The target is the WXG100 protein secretion system (Wss) protein YukD, from an unclassified Sarcina.

Target sequence: MILIEVHVPVVQEKFEFKADENRLVYDIVNEMRQVISKKLREEDPPVAFELHSREQRRRLPPDNTLSGCGIGDGARLILV

Starting binder sequence: DPEIERKVAERREEAEALPPAALRKLKRQTERFIAFLKPRVNESPEDRNEYEVLKAQLAEVEKKLAQ

Computed backbone of the complex, before any changes:
Amino acid sequence: MILIEVHVPVVQEKFEFKADENRLVYDIVNEMRQVISKKLREEDPPVAFELHSREQRRRLPPDNTLSGCGIGDGARLILV
Amino acid sequence: DPEIERKVAERREEAEALPPAALRKLKRQTERFIAFLKPRVNESPEDRNEYEVLKAQLAEVEKKLAQ
């Protein structure tokens, strides 16, 4: 388990939570989308969010794990 | 307004961490949410504040894309 911060600029919220670093990036993105759906205040069309590392300055491939992308404790991520 | 200025500075720093493709995606998301909030700005102080910050966020994203 690692502690990560995910910032979602479109709803201007930061989420801190413990994540299993062996989970796929795709699974994290899906979980986050469900969490913010209430904040969006209507059902959006299916929109592919993607996760970026602020430290690595890159998109995280959705078919890799957090640990496989080198994401560790205290990582700051951006969901766009 | 100092609170808005603080949030704008934060949005500027965040835009620096995103590549152009992600910035264009964020621009579209921001524009959509701005359009959603615009008719509600006189009904909710929270929605008015969120609308103003999103307008500033859009300006910072557009500025970065123009570089």

All structures and effects described here come from computation, not from experiment.

In the first trial, A22->S weakens predicted binding. The alanine, in the binder's second helix, rests against the target's strand residue H52. Serine hydrogen-bonds to that histidine and to the target's E50, but binder A17 loses touch with target R54, and binder L18 with target I78. The new polar bonds apparently do not pay for the lost packing, and the starting design remains the running best.

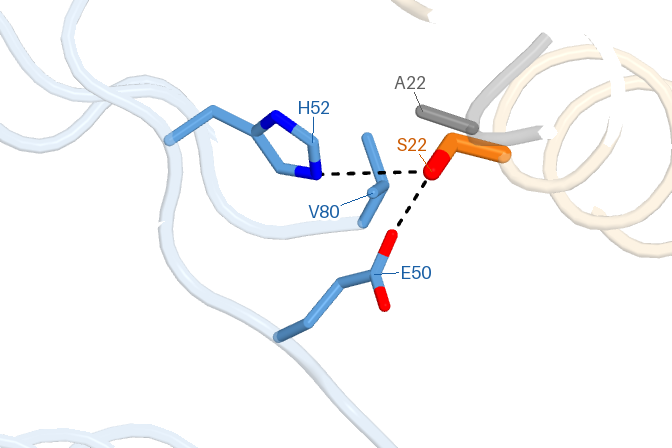
A22->S with target E50, H52 and V80, showing the old side chain in gray, the new one in orange and the target's residues in blue. The close-ups each come from a single predicted structure, whose polar contacts are dashed; the text follows the consensus of the predictions, so the two can differ.

Given A22->Y instead, predicted binding drops. Tyrosine hydrogen-bonds to target H52 and reaches I78 and V80, but the binder shifts on the target. Some contacts form elsewhere, while the first helix loses its salt bridges to target K14 and R54, and binder E14 leaves target I78. The ring probably needs more room than the original pose allows. Alanine stays.

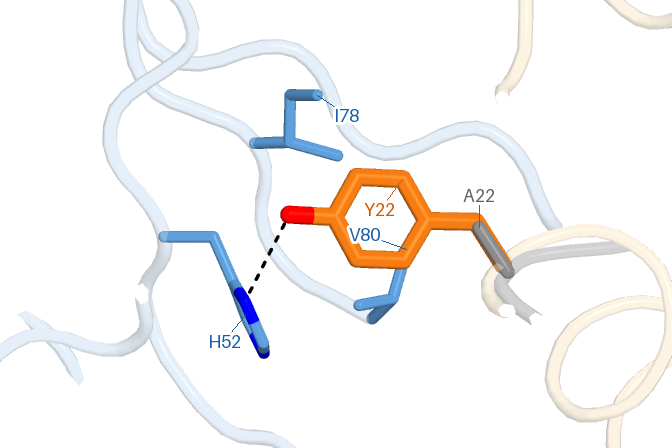
A22->Y with target H52, I78 and V80, the old binder laid onto the new pose.

The next trial is T30->F, and predicted affinity improves. The threonine, further along the second helix, has no consistent contact with the target, whereas phenylalanine lies against the target's P9 and V10. Covering these nonpolar side chains with an aromatic ring is the likely source of the gain, though binder K25 also picks up a salt bridge to target E50. F30 is carried forward.

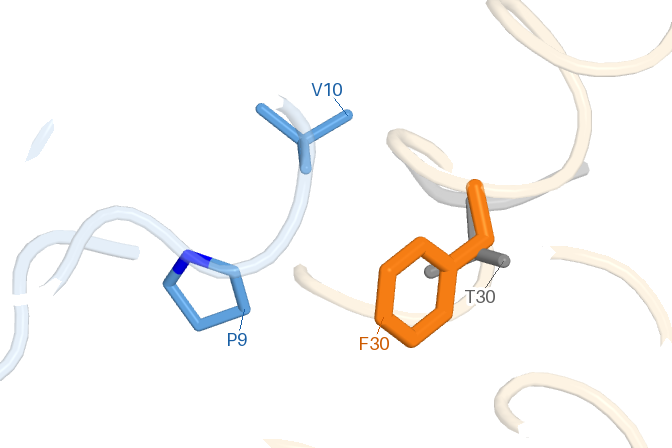
T30->F with target P9 and V10.

Together, F36->M and D47->Y are likely neutral for binding relative to the running best. In the second helix, F36 leans on the target's loop residues R41 and E42; in the third, D47 only grazes R41. Neither replacement holds a contact, although binder F33 settles against target V10. Either that compensates or the lost contacts are worth little. Neither mutation is kept.

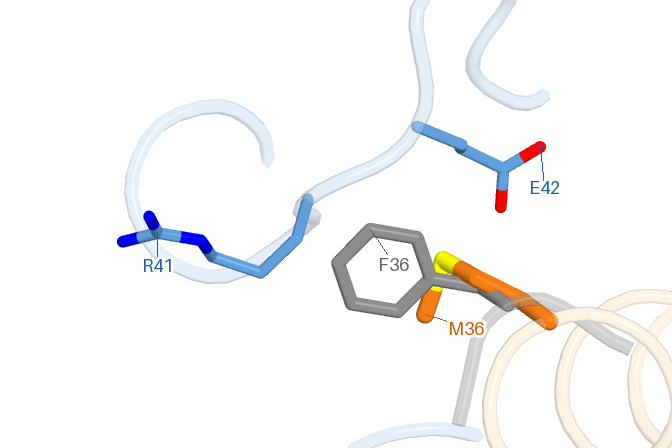
F36->M with target R41 and E42.

F33->R improves predicted binding. This second-helix phenylalanine only brushes the target's V10 and K39. Arginine lies along V10 and L40, hydrogen-bonds to the L40 backbone and forms a salt bridge with E42. It seems well suited to a spot where nonpolar surface meets a charged loop, offering a hydrocarbon stem to one and a positive tip to the other, despite the like charge of target R41 nearby. Binder K25 also gains a hydrogen bond to the backbone of target V80. R33 joins the running best.

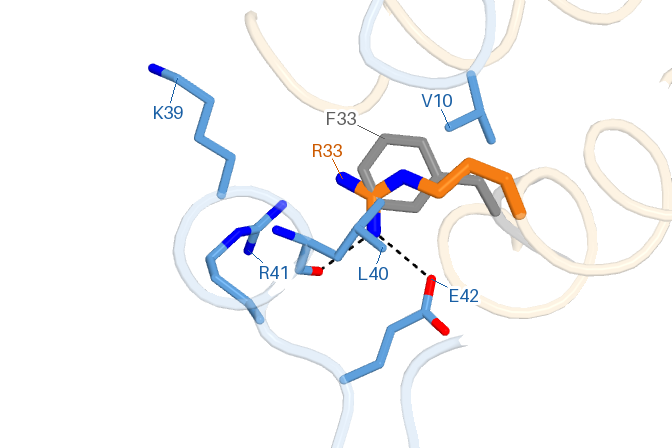
F33->R with target V10, K39, L40, R41 and E42.

With V53->S, predicted binding rises. Valine in the third helix sits against the target's Q12, and serine turns that contact into a hydrogen bond. A hydroxyl is a natural partner for a glutamine amide, which may explain the gain, though binder E10 also comes to rest on target H7. The serine is kept.

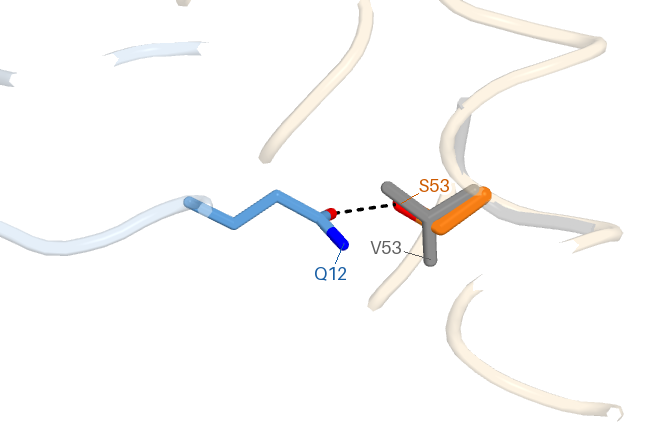
V53->S with target Q12.

The following trial pairs K25->R with S53->A, and predicted affinity is maintained. In the second helix, arginine reproduces the lysine's hydrogen bonds to the backbone of target A48 and V80 and its salt bridge to target E50. Alanine gives up the hydrogen bond to target Q12 and hardly reaches it. So that bond may not be the whole story of the previous gain; removing valine could matter too, or arginine could be masking a loss. K25 and S53 stay.

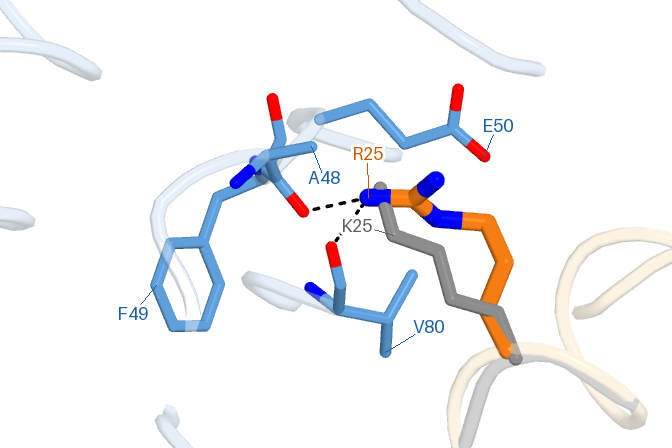
K25->R with target A48, F49, E50 and V80.

R32->Q is likely neutral for binding. From the second helix, the arginine makes a salt bridge to target E42 and a hydrogen bond to the backbone of D44. Glutamine keeps the backbone bond, hydrogen-bonds to E42 and touches P46. A neutral hydrogen-bond donor seems to serve this loop about as well as a charged one. The running best is unchanged.

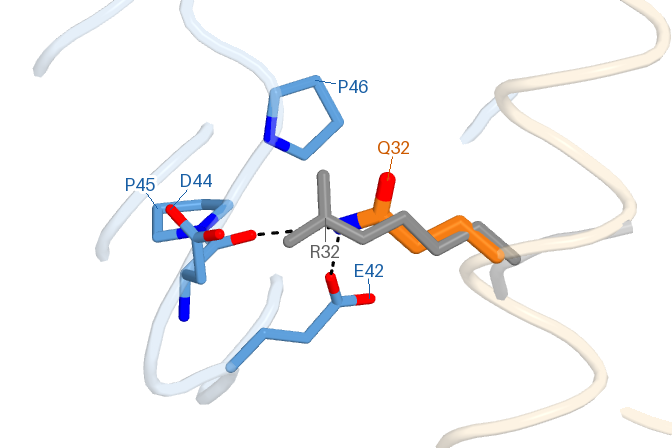
R32->Q with target E42, D44, P45 and P46.

R11->I and E16->Q, both in the first helix, together improve predicted binding. Their own contacts look much as before: residue 11 sits against target P9, and residue 16 keeps a backbone hydrogen bond to target R57. Nearby, binder E14 gains packing with target R54, and binder A17 with R57. Isoleucine may be a better neighbor for proline, or the helix may seat more closely, but the two mutations cannot be told apart here. Both are carried forward.

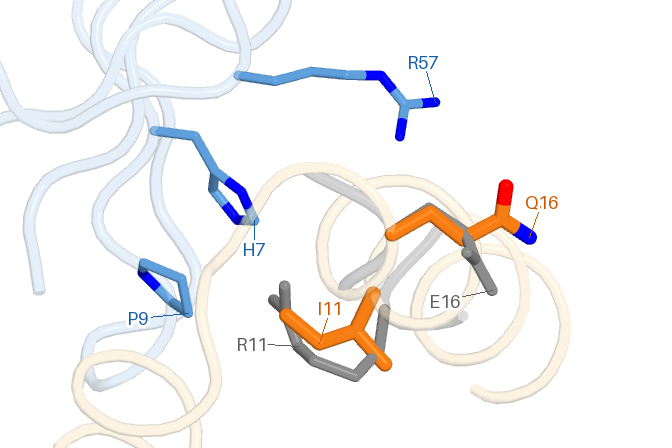
R11->I and E16->Q with target H7, P9 and R57.

Given E10->Q with R33->L, predicted binding drops. In the first helix, glutamine trades the salt bridge to target K14 for a hydrogen bond and packing with H7. Leucine still meets target V10 but loses the arginine's hold on L40 and E42. The second helix loosens more widely, with binder K25 losing its salt bridge to target E50, binder Q29 leaving V80 and binder F30 leaving V10. Either mutation could contribute, and both are discarded.

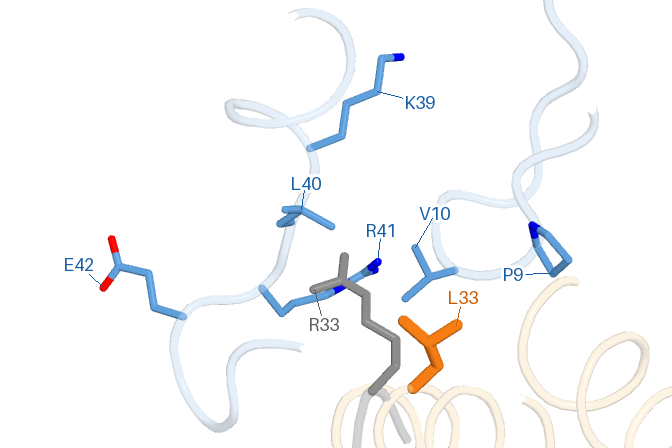
R33->L with target P9, V10, K39, L40, R41 and E42.

Next comes E50->H in the binder's third helix, and predicted affinity is maintained. The glutamate just skims the target's V10 and Q12. With histidine there is a backbone hydrogen bond to Q12, but such a bond need not depend on the side chain, and it brings no evident benefit. The glutamate stays.

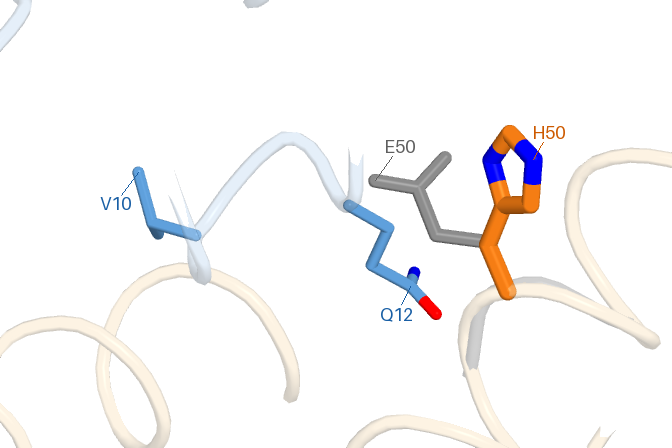
Binder mutation E50->H with target V10 and Q12.

The combination of R32->H and D47->E is likely neutral for binding. Histidine hydrogen-bonds to target E42 but lacks the arginine's contacts with D44 and P45. D47, which in the running best now forms a salt bridge with target R41, loses it on lengthening to glutamate, and binder F36 also slips off R41. That so much can go with little effect suggests that these loop contacts are individually cheap. Neither mutation is adopted.

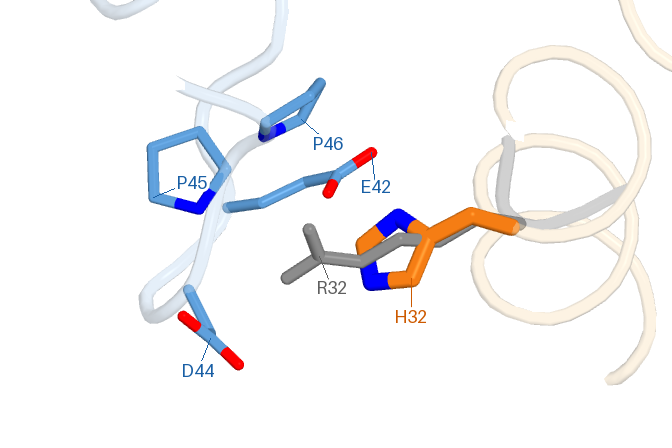
R32->H with target E42, D44, P45 and P46.

E50->I, again in the binder, has no appreciable effect on predicted binding. Isoleucine makes only glancing contact with target Q12. Elsewhere, binder A22 gains contact with target H52 while binder K25 loses its bond to the V80 backbone. With acidic, aromatic and aliphatic side chains all faring alike, position 50 looks peripheral, and it is left as glutamate.

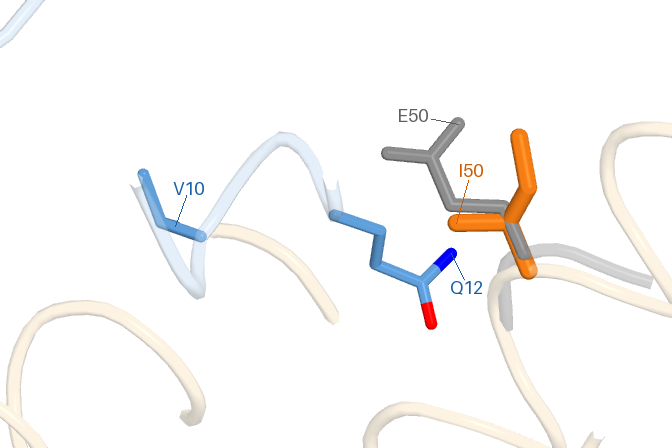
Binder mutation E50->I with target V10 and Q12.

With K7->S and L54->S, predicted binding stays level. The first-helix lysine is only just within reach of target Q12, and serine there makes no lasting contact. In the third helix, S54 hydrogen-bonds to Q12 where leucine leaned against it, but binder Q57 loses its own bond to that residue, so Q12 may simply be exchanging partners. Binder R32 gains contact with target P46, and binder E50 a backbone bond to Q12, with no net benefit. The running best stands.

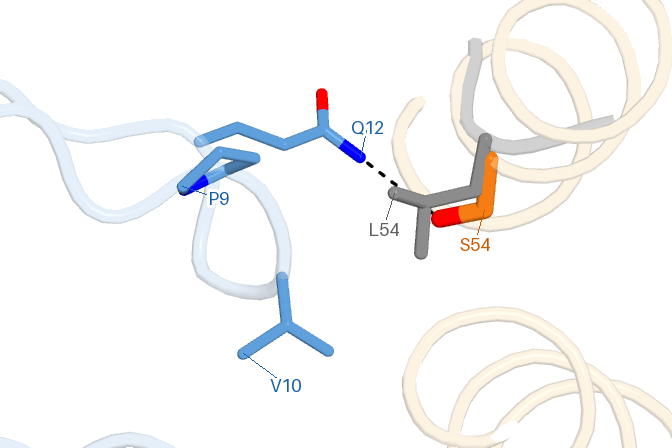
L54->S with target P9, V10 and Q12.

The next trial is A17->M, near the end of the first helix, and predicted affinity is maintained. Methionine lies against target R54 and R57, just as alanine does. Meanwhile binder E14 loses its packing with R54, and binder Q16 its backbone bond to R57. The longer side chain seems to fit at its neighbors' expense, and alanine is retained.

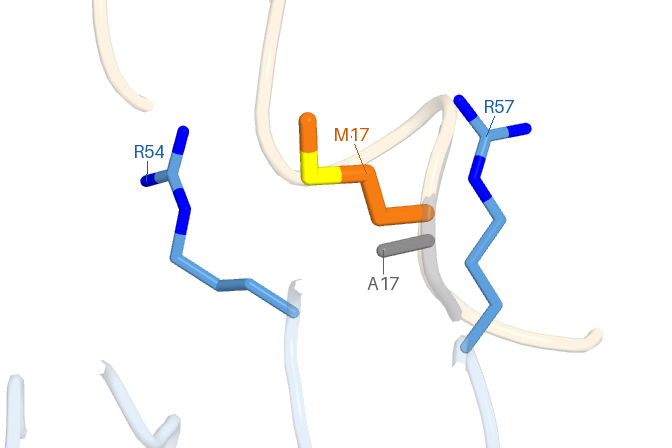
A17->M with target R54 and R57.

L26->M is likely neutral for binding relative to the running best. The second-helix leucine contacts target P9, and methionine extends that to V80. Binder E50 gains a backbone bond to target Q12, while binder E10 comes near the like-charged target E5. Either nonpolar side chain appears adequate for this patch, so leucine stays.

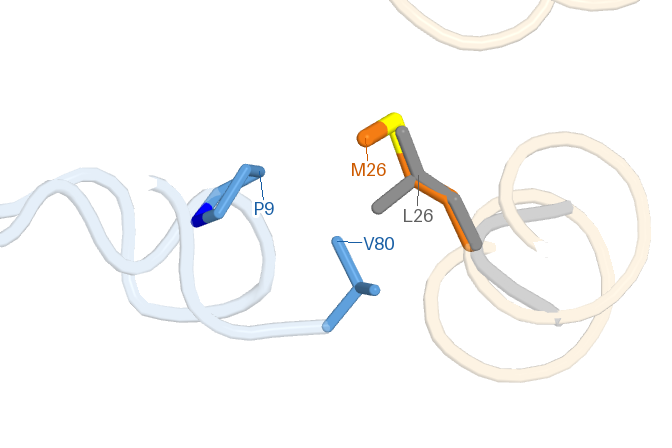
L26->M with target P9 and V80.

F36->Y has no appreciable effect on predicted binding. Tyrosine still rests on target E42, and it replaces the phenylalanine's packing against R41 with a hydrogen bond to that residue's backbone. The exchange looks even, in keeping with the earlier tolerance of methionine here. Phenylalanine is retained.

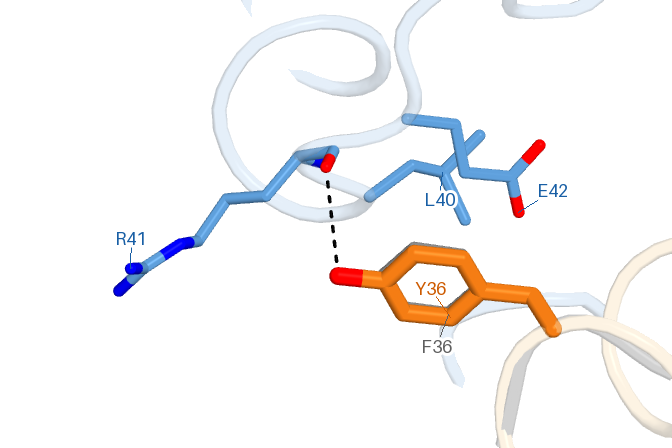
F36->Y with target L40, R41 and E42.

Given E10->R, predicted binding stays level. Reversing the charge removes the salt bridge to target K14 and puts two positive groups close together, but arginine hydrogen-bonds to H7 and lies along both H7 and K14. The salt bridge is evidently replaceable. That hints that R33->L was the costlier half of the earlier pair with E10->Q, although neither was tried alone. E10 stays.

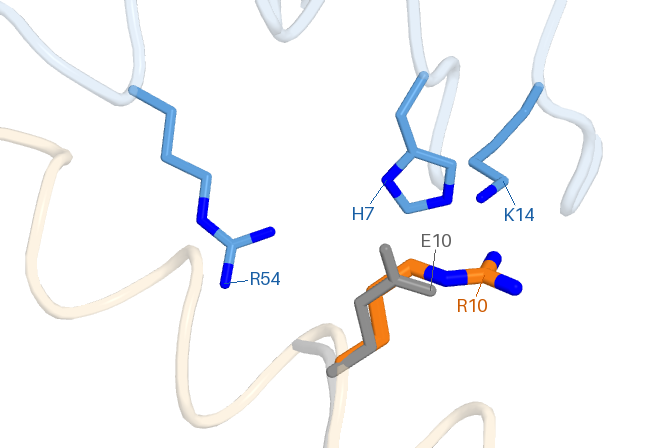
E10->R with target H7, K14 and R54.

The overall best design carries R11->I, E16->Q, T30->F, F33->R and V53->S. It is predicted to bind far better than the starting design, with a confidently modelled interface.

Final binder sequence: DPEIERKVAEIREEAQALPPAALRKLKRQFERRIAFLKPRVNESPEDRNEYESLKAQLAEVEKKLAQ

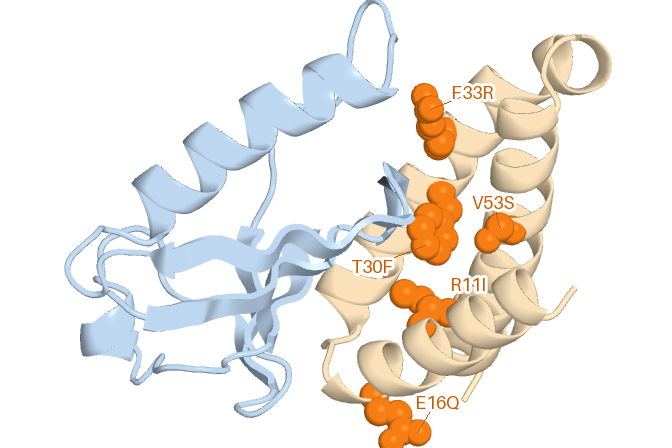
The whole final complex, with the target in pale blue, the binder in pale orange and the side chains that differ from the start as orange spheres.

For this target, the predictions favor nonpolar cover over its P9 and V10, supplied by phenylalanine at binder position 30 and leucine or methionine at 26. Isoleucine at 11 also meets P9, though its benefit is seen only together with glutamine at 16. At 33 they favor arginine, which spans target V10, the L40 backbone and E42. Facing target Q12, they prefer serine to valine at 53, with alanine tolerated alongside K25->R.

The rest of the modelled interface rests on a positive side chain at 25, which ties together target E50 and the backbone of A48 and V80, and on binder E14, L18 and P19 lying across target H7, H52 and I78, although those three binder residues are never varied. Binder positions 10, 17, 32, 36, 47, 50 and 54 accept substitutions with little predicted change.

The predictions argue against replacing A22 with serine or tyrosine, both of which add hydrogen bonds but cost neighboring contacts, and against giving up E10 and R33 together for glutamine and leucine. An extra hydrogen bond alone is a poor guide here: the favored mutations add contact while leaving the surrounding interface in place.